Mutations in a nanobody designed against a Schaedlerella helix-turn-helix protein

The target is a helix-turn-helix domain-containing protein from Schaedlerella, and the sequence used may represent a single domain. The modelled binding site consists of helices and loops, mostly toward the C-terminal end.

Target sequence: MQALIRKAEMDYCRSVRTLSRTNSRNTLVKRCKNMVYQQLHSRITSKDLAEQLEVSQSYLSRLFVREEGMKLTNYIAHVKIEAAKKKLLYTRDSYEEIAYALGFSTQSHFGQVFKKYAGMTPGQYQKLYRN

Starting nanobody: QVQLQESGGGLVQAGGSLRLSCAASGSGRPMDVMGWYRQAPGKLRELVAAINIGGKTAYADSVKGRFTISRDNAKNTVYLQMNSLKAEDTAVYYCNAQRFVGGVLQAYWGQGTQVTVSS

A model of the two together, with the target as the first chain:
């Protein structure tokens, strides 16, 4: 009698399960990602993160790939480059100042990593996004 | 509200061509930057090409010489002409559009369109 009501209820349940499946449910990985954001200013490594989380580096690395579909080292670089994009748009910092603020040892290395993850040089990015 | 509508994806043989389109509606004026990103399974979403309101462009090294980005500001639409397609170009292609609102860059994404290059 109420087949349409039951179908709508089942469709809602599927939607909730789908949303849950797209979110990380592993608290260790969630904590790891938060720590990366909190420590952007430093030269942070997967070893440092594993030590702070009190797990082995190999365990953290495997777990991160399983849950996020990418290597933790690539994730760290990606987060740093997204922060660099904001600094390029909203501050007057030089490329050297940005590199240092994000834990890179040289402007040259910063430029290489920026191009790898942003697909263009810092200068190209500024020209494209600054009006 | 800004909404992006993509079209032009599909299945094509290696060496072939496709043209992607993406129209931005609800803005009232041209977007400051428009472009295309792509994501293959197990990989990060990566820039393919971007173009600003003044016509300056940037391309990923992997597509330079094969892909051409263009835009029509009056239609608030970005195009990607993809020539000499290779199997490694297979991915979901996402339209991206960005504008400054109150001095802050706001980003909008399309739902993505599948491009599959068969050998």
């Amino acid at each position: 009698m109420q087949a349409l009501i039951r179908k709508a209820e089942m469709d809602y349940c599927r939607s909730v399960r789908t949303l849950s499946r797209t979110n990380s449910r592993n608290t260790l990985v969630k904590r790891c990602k938060n720590m990366v954001y909190q420590q952007l200013h430093s030269r942070i490594t997967s070893k440092d993160l594993a030590e702070q989380l009190e797990v082995s580096q190999s365990y953290l690395s495997r777990l991160f790939v399983r849950e996020e579909g990418m290597k933790l080292t690539n994730y760290i670089a990606h987060v740093k480059i997204e922060a660099a994009k904001k600094k390029l748009l909203y501050t007057r910092d030089s490329y050297e100042e940005i590199a240092y603020a994000l834990g890179f040892s040289t402007q040259s290395h910063f430029g290489q990593v920026f191009k790898k993850y942003a697909g263009m040089t810092p200068g190209q990015y500024q020209k494209l996004y600054r009006n | 509200q800004v909404q992006l509508q993509e079209s032009g994806g599909g299945l094509v043989q290696a060496g072939g061509s496709l043209r992607l389109s993406c129209a931005a509606s609800g803005s009232g004026r041209p977007m400051d930057v428009m472009g295309w990103y792509r994501q293959a399974p197990g990989k990060l979403r990566e820039l393919v090409a971007a173009i600003n309101i003044g016509g300056k462009t940037a391309y990923a090294d992997s597509v330079k010489g094969r892909f051409t980005i263009s835009r029509d500001n009056a239609k608030n639409t970005v195009y990607l002409q993809m020539n000499s397609l290779k199997a490694e170009d297979t991915a979901v292609y996402y339209c991206n559009a960005q504008r400054f609102v109150g001095g802050v860059l706001q980003a909008y994404w399309g739902q993505g369109t599948q491009v599959t290059v068969s050998s």

All structures and outcomes here are computed, with each verdict resting on a predicted interface and none on an assay. Numbering is sequential along each chain, without an antibody scheme.

In the starting model, nanobody residues Val33, Gln98, Phe100 and Leu105 gather around target Tyr129, while the nanobody's Asn52 hydrogen-bonds to the backbone of target Lys127 and Leu128. The framework contributes through Leu44, Leu47 and Asp61. Each candidate is made from, and compared with, the best design so far, called the parent. All mutations are in the nanobody.

1. Tryptophan is put in place of Gln98, a CDR3 residue that lies against target Tyr129 and hydrogen-bonds to it. The candidate comes out far behind in the prediction. No reliable binding pose emerges, possibly because the indole ring is too large for the space beside the tyrosine.

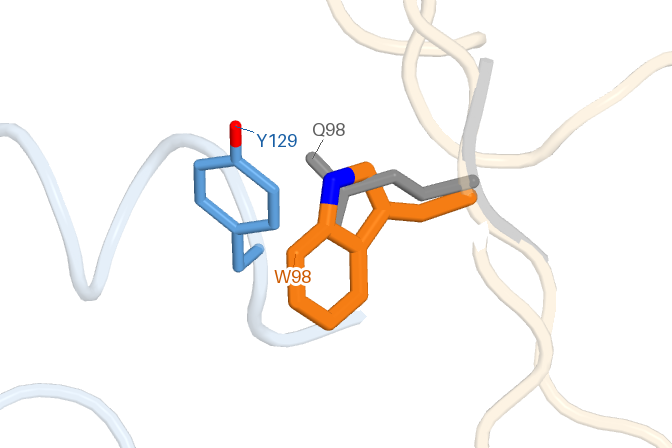
Tryptophan (orange) in place of Gln98 (gray), overlaid on the parent's pose, with target Tyr129 (blue). Each close-up shows one of several predicted models, with close polar atoms joined by dashes; the description keeps to bonds found in a majority of the models.

2. This candidate has serine in place of Ile53 and isoleucine in place of Thr57, both in CDR2. The original residues only graze target Asn131 and Leu128, respectively. Predicted binding is about the same, and the parent is retained. Ser53 has no consistent contact and Ile57 still just brushes Leu128, suggesting that these side chains contribute little.

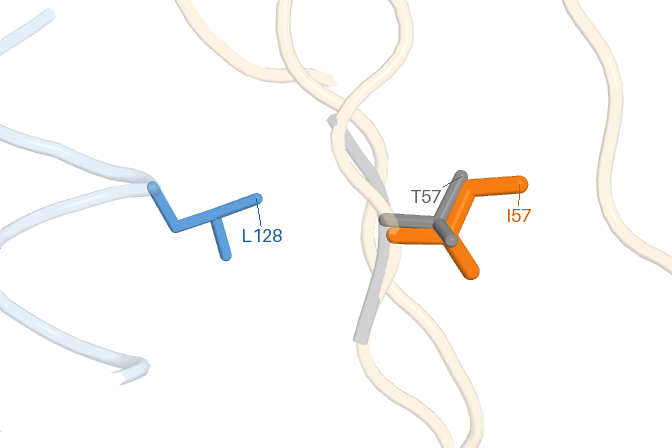
Isoleucine in place of Thr57, with target Leu128.

3. CDR3 receives glutamate in place of Phe100, whose ring rests on target Tyr129. The result is a predicted loss, and the mutation is dropped. The model cannot place the nanobody with confidence. A carboxylate, which is costly to remove from water, is probably a poor substitute for an aromatic contact.

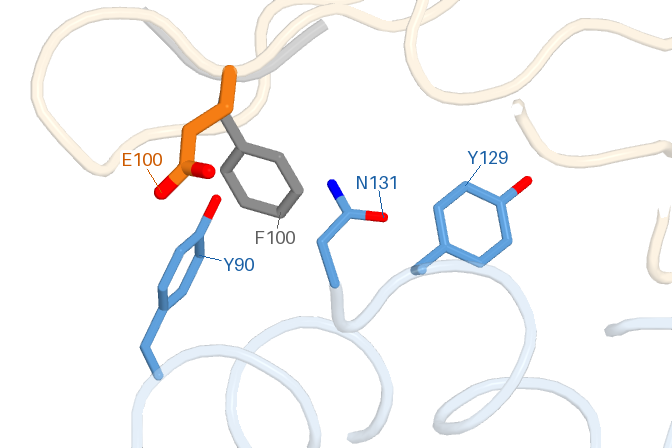
Glutamate in place of Phe100, overlaid on the parent's pose, with target Tyr90, Tyr129 and Asn131.

4. Arginine in place of Lys56 (CDR2) is paired with serine in place of Gln98 (CDR3). Lys56 lightly touches target Lys127 and Leu128, and Gln98 hydrogen-bonds to target Tyr129. The candidate is superior by the score and becomes the parent. Arg56 lies against Lys127, while Ser98 scarcely reaches Tyr129. The nanobody also shifts: its Ala50 meets target Leu128, its Thr57 backbone hydrogen-bonds to target Lys127, and its Ala58 moves from target Met120 to Gln124. Framework contacts with target Met70 and Gly119 are lost. The gain may reflect arginine's broader packing surface or the room that serine frees, but neither mutation is tested alone.

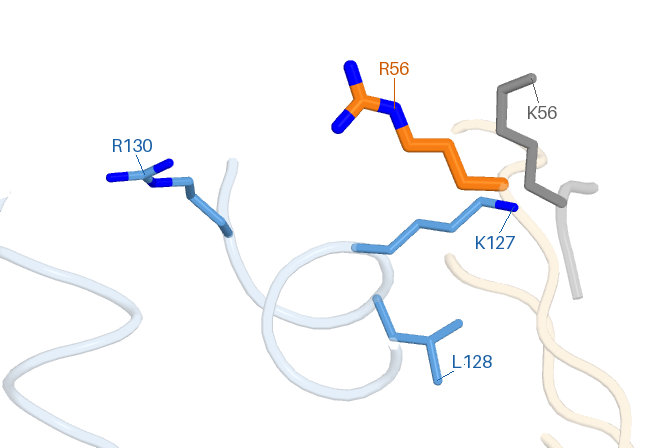
Arginine in place of Lys56, with target Lys127, Leu128 and Arg130.

5. The mutations are tyrosine in place of Asn52 (CDR2) and glycine in place of Ala107 (CDR3). In this parent, Asn52 hydrogen-bonds to the backbone of target Leu128, and Ala107 has no regular target contact. Predicted binding is much weaker, so neither is kept. The pose becomes uncertain. Exchanging a compact amide for a large ring is a plausible cause, although glycine could also loosen CDR3.

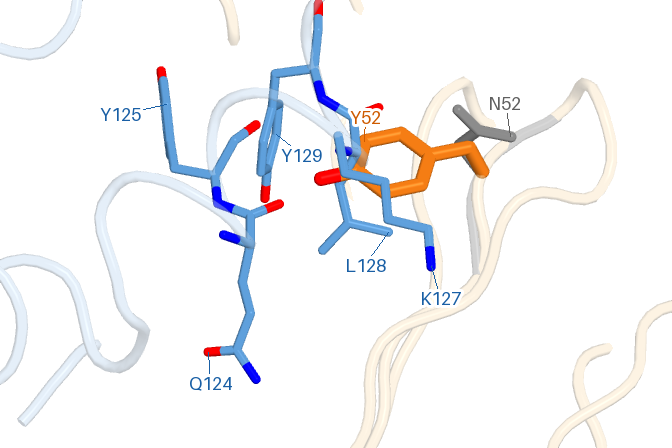
Tyrosine in place of Asn52, overlaid on the parent's pose, with target Gln124, Tyr125, Lys127, Leu128 and Tyr129.

6. This candidate carries tryptophan in place of Val33 (CDR1) and methionine in place of Ser98 (CDR3). Val33 sits against target Leu128 and Tyr129, and Ser98 skims the latter. A large predicted loss follows, and the parent stands. No dependable complex is modelled. Enlarging two residues that face the same tyrosine may crowd it, though their effects cannot be separated.

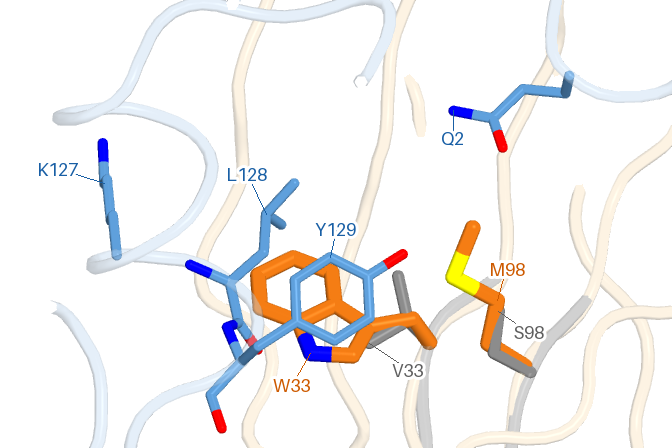
Tryptophan in place of Val33 and methionine in place of Ser98, overlaid on the parent's pose, with target Gln2, Lys127, Leu128 and Tyr129.

7. Histidine is put in place of Thr57, the CDR2 residue whose backbone hydrogen-bonds to target Lys127. The candidate comes out ahead in the prediction and is carried forward. His57 lacks that bond and only brushes target Leu128. The pose shifts, returning nanobody Leu44, Leu47 and Ala58 to target Met70, Gly119 and Met120, respectively. Ala50 and Ala58 leave target Leu128, and Ala58 also leaves Gln124. The benefit therefore seems to come from reseating the nanobody more than from any histidine contact.

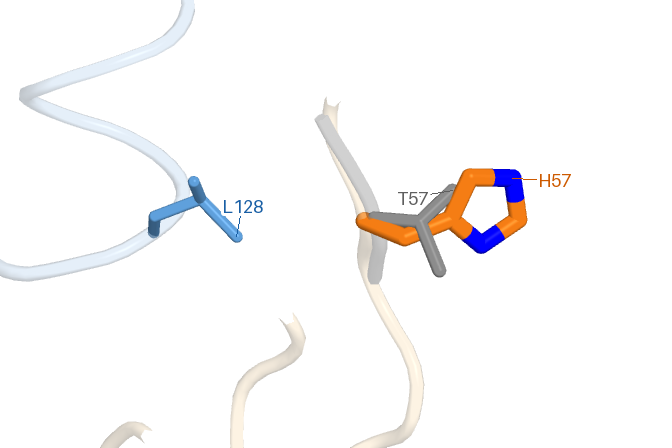
Histidine in place of Thr57, with the earlier nanobody overlaid on the new pose beside target Leu128.

8. CDR3 receives tryptophan in place of Phe100, which still rests on target Tyr129. Predicted binding is stronger, making this the new parent. Trp100 lies against target Leu89, Tyr90 and Asn131 and hydrogen-bonds to the backbone of Tyr129, while nanobody Leu105 gives up its contact with Leu89. The indole probably suits this spot because it offers a wider aromatic face and an NH donor that phenylalanine lacks.

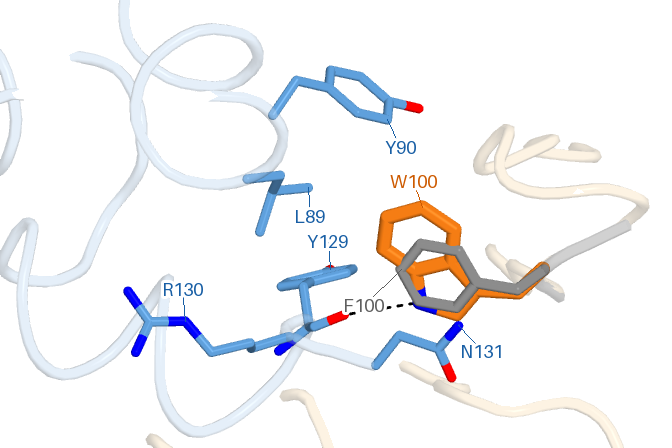
Tryptophan in place of Phe100, with target Leu89, Tyr90, Tyr129, Arg130 and Asn131.

9. The mutation is arginine in place of Gly102, a CDR3 residue with no persistent target contact. The candidate is roughly level with the parent by the score and is not adopted. Arg102 finds no lasting partner either, which likely explains why the added size and charge matter little.

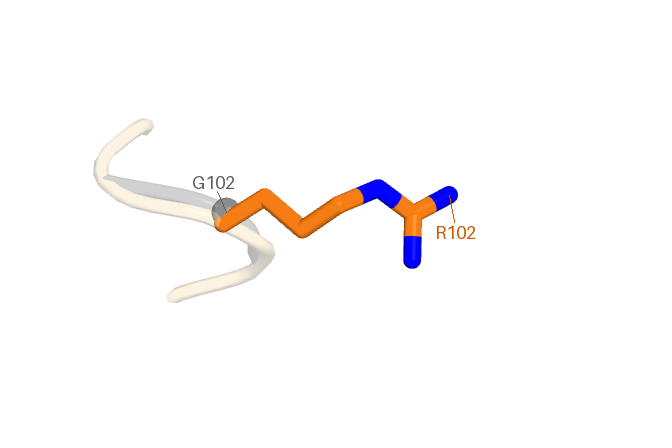
Arginine in place of Gly102, with the parent overlaid on the new pose and no target residue close enough to draw.

10. Tyrosine in place of Val33 (CDR1) accompanies tryptophan in place of Arg56 (CDR2). Val33 contacts target Leu128 and Tyr129. Arg56 lies along target Lys127 and Leu128, despite sharing the lysine's positive charge. The candidate is far inferior by the score and is discarded. It has no trustworthy pose. Both candidates with an aromatic residue at position 33 fare badly, hinting at limited room, but each carries a second mutation that could be responsible.

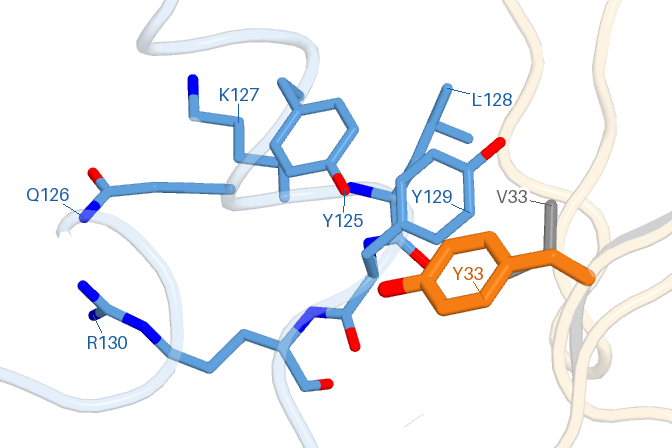
Tyrosine in place of Val33, overlaid on the parent's pose, with target residues Tyr125 through Arg130.

11. CDR1 receives aspartate in place of Gly28, which does not consistently touch the target. The prediction is essentially unchanged, and glycine stays. Asp28 also makes no stable contact, so its charge is presumably too distant to exploit the site's basic residues.

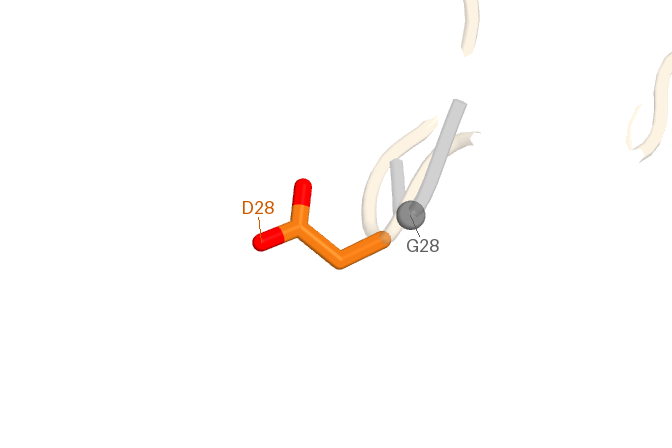
Aspartate in place of Gly28, with no target residue close enough to draw.

12. Glutamine in place of Arg99 is combined with serine in place of Ala107. Neither of the original CDR3 residues steadily engages the target. There is no clear predicted gain or loss, and the parent remains. The replacements are equally disengaged, suggesting that these positions lie outside the binding surface.

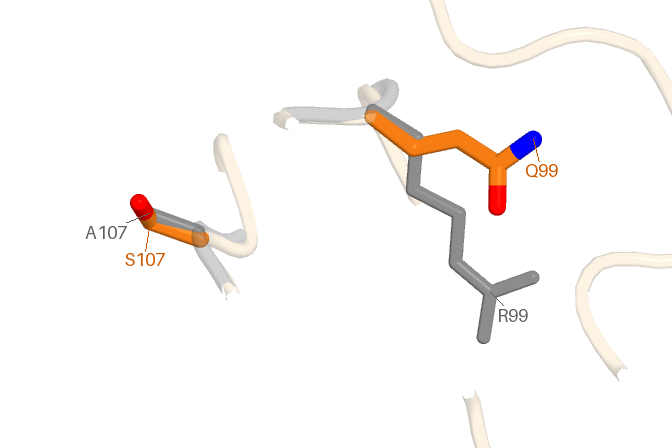
Glutamine in place of Arg99 and serine in place of Ala107, with the parent overlaid on the new pose and no target residue close enough to draw.

13. Phenylalanine is put in place of Asn52 in CDR2. The asparagine hydrogen-bonds to the backbone of target Lys127 and Leu128 and nestles against the leucine. This candidate falls far behind in the prediction and is set aside. The model settles on no convincing pose. A phenyl ring cannot reproduce those hydrogen bonds and may not fit, so position 52 could also account for the loss with tyrosine in candidate 5.

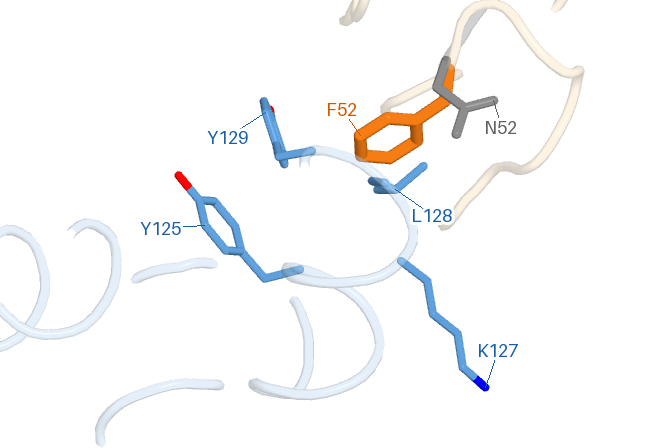
Phenylalanine in place of Asn52, overlaid on the parent's pose, with target Tyr125, Lys127, Leu128 and Tyr129.

14. The mutation is isoleucine in place of Trp100, the CDR3 residue that spans target Leu89, Tyr90 and Asn131 and bonds to the Tyr129 backbone. Predicted binding is far weaker, so tryptophan is kept. Ile100 only grazes Tyr129. The backbone hydrogen bond to target Tyr90 passes from nanobody Leu105 to Gly103, nanobody Leu44 leaves target Met70, and nanobody Ala58 reaches target Gln124. A short, branched side chain apparently replaces neither the reach nor the hydrogen bond of the indole.

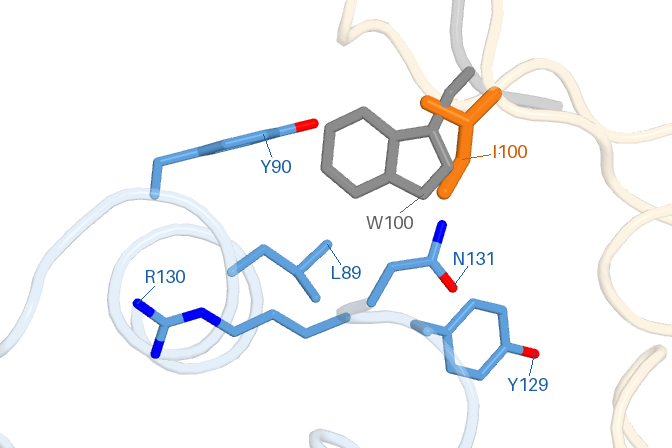
Isoleucine in place of Trp100, with target Leu89, Tyr90, Tyr129, Arg130 and Asn131.

15. CDR3 receives phenylalanine in place of Asn96, which makes only glancing contact with target Tyr129. The outcome is a predicted loss, leaving the parent unchanged. Phe96 is likewise marginal to Tyr129, but the nanobody moves. Its Tyr37 hydrogen-bonds to the backbone of target Gly119 and its Ala50 meets target Leu128, while its Leu44 loses target Met70 and its Leu47 loses target Gly119 and Met120. The ring may displace the framework without adding useful contact of its own.

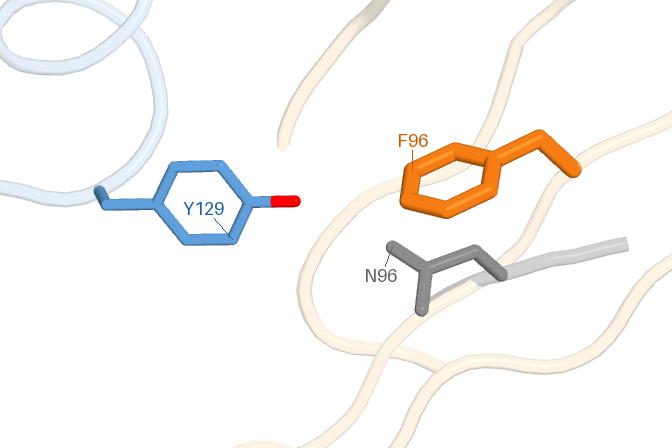
Phenylalanine in place of Asn96, with target Tyr129.

The best design overall is candidate 8, which carries Arg56, His57, Ser98 and Trp100. It comes out far ahead of the starting nanobody in the prediction, and its interface is modelled with confidence.

Final nanobody: QVQLQESGGGLVQAGGSLRLSCAASGSGRPMDVMGWYRQAPGKLRELVAAINIGGRHAYADSVKGRFTISRDNAKNTVYLQMNSLKAEDTAVYYCNASRWVGGVLQAYWGQGTQVTVSS

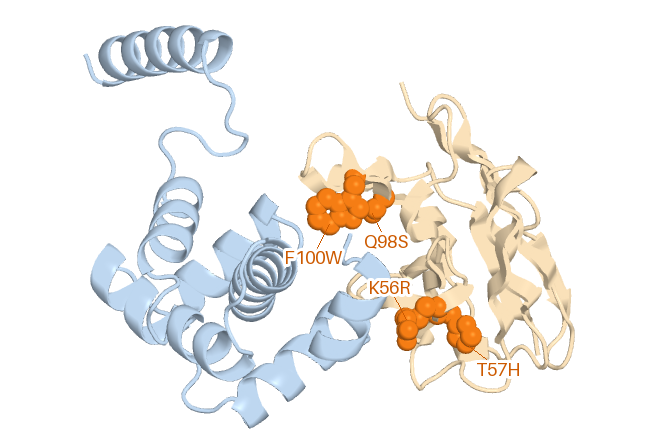
The whole final complex, with the target in pale blue, the nanobody in pale orange and side chains that differ from the start as orange spheres.

The predictions favor a binder that surrounds the target's Lys127 to Asn131 segment and hydrogen-bonds to its backbone. Tryptophan is the preferred residue of those tried at nanobody position 100, where it links that segment to target Leu89 and Tyr90, and a compact asparagine suits position 52. Val33 and Leu105 supply aliphatic contacts with target Tyr129. Arg56 and Ser98 are favored as a pair, and His57 appears to help indirectly. The preferred pose also holds framework Leu44 against target Met70, Asn74 and Tyr117, framework Leu47 against target Gly119 and Met120, and framework Asp61 in a salt bridge with target Lys115.

The predictions disfavor aromatic bulk at nanobody positions 52, 96 and 98, and less certainly at 33, as well as glutamate or isoleucine at 100. The mutations at 28, 53, 99 and 102, which have little or no target contact, bring no evident predicted benefit.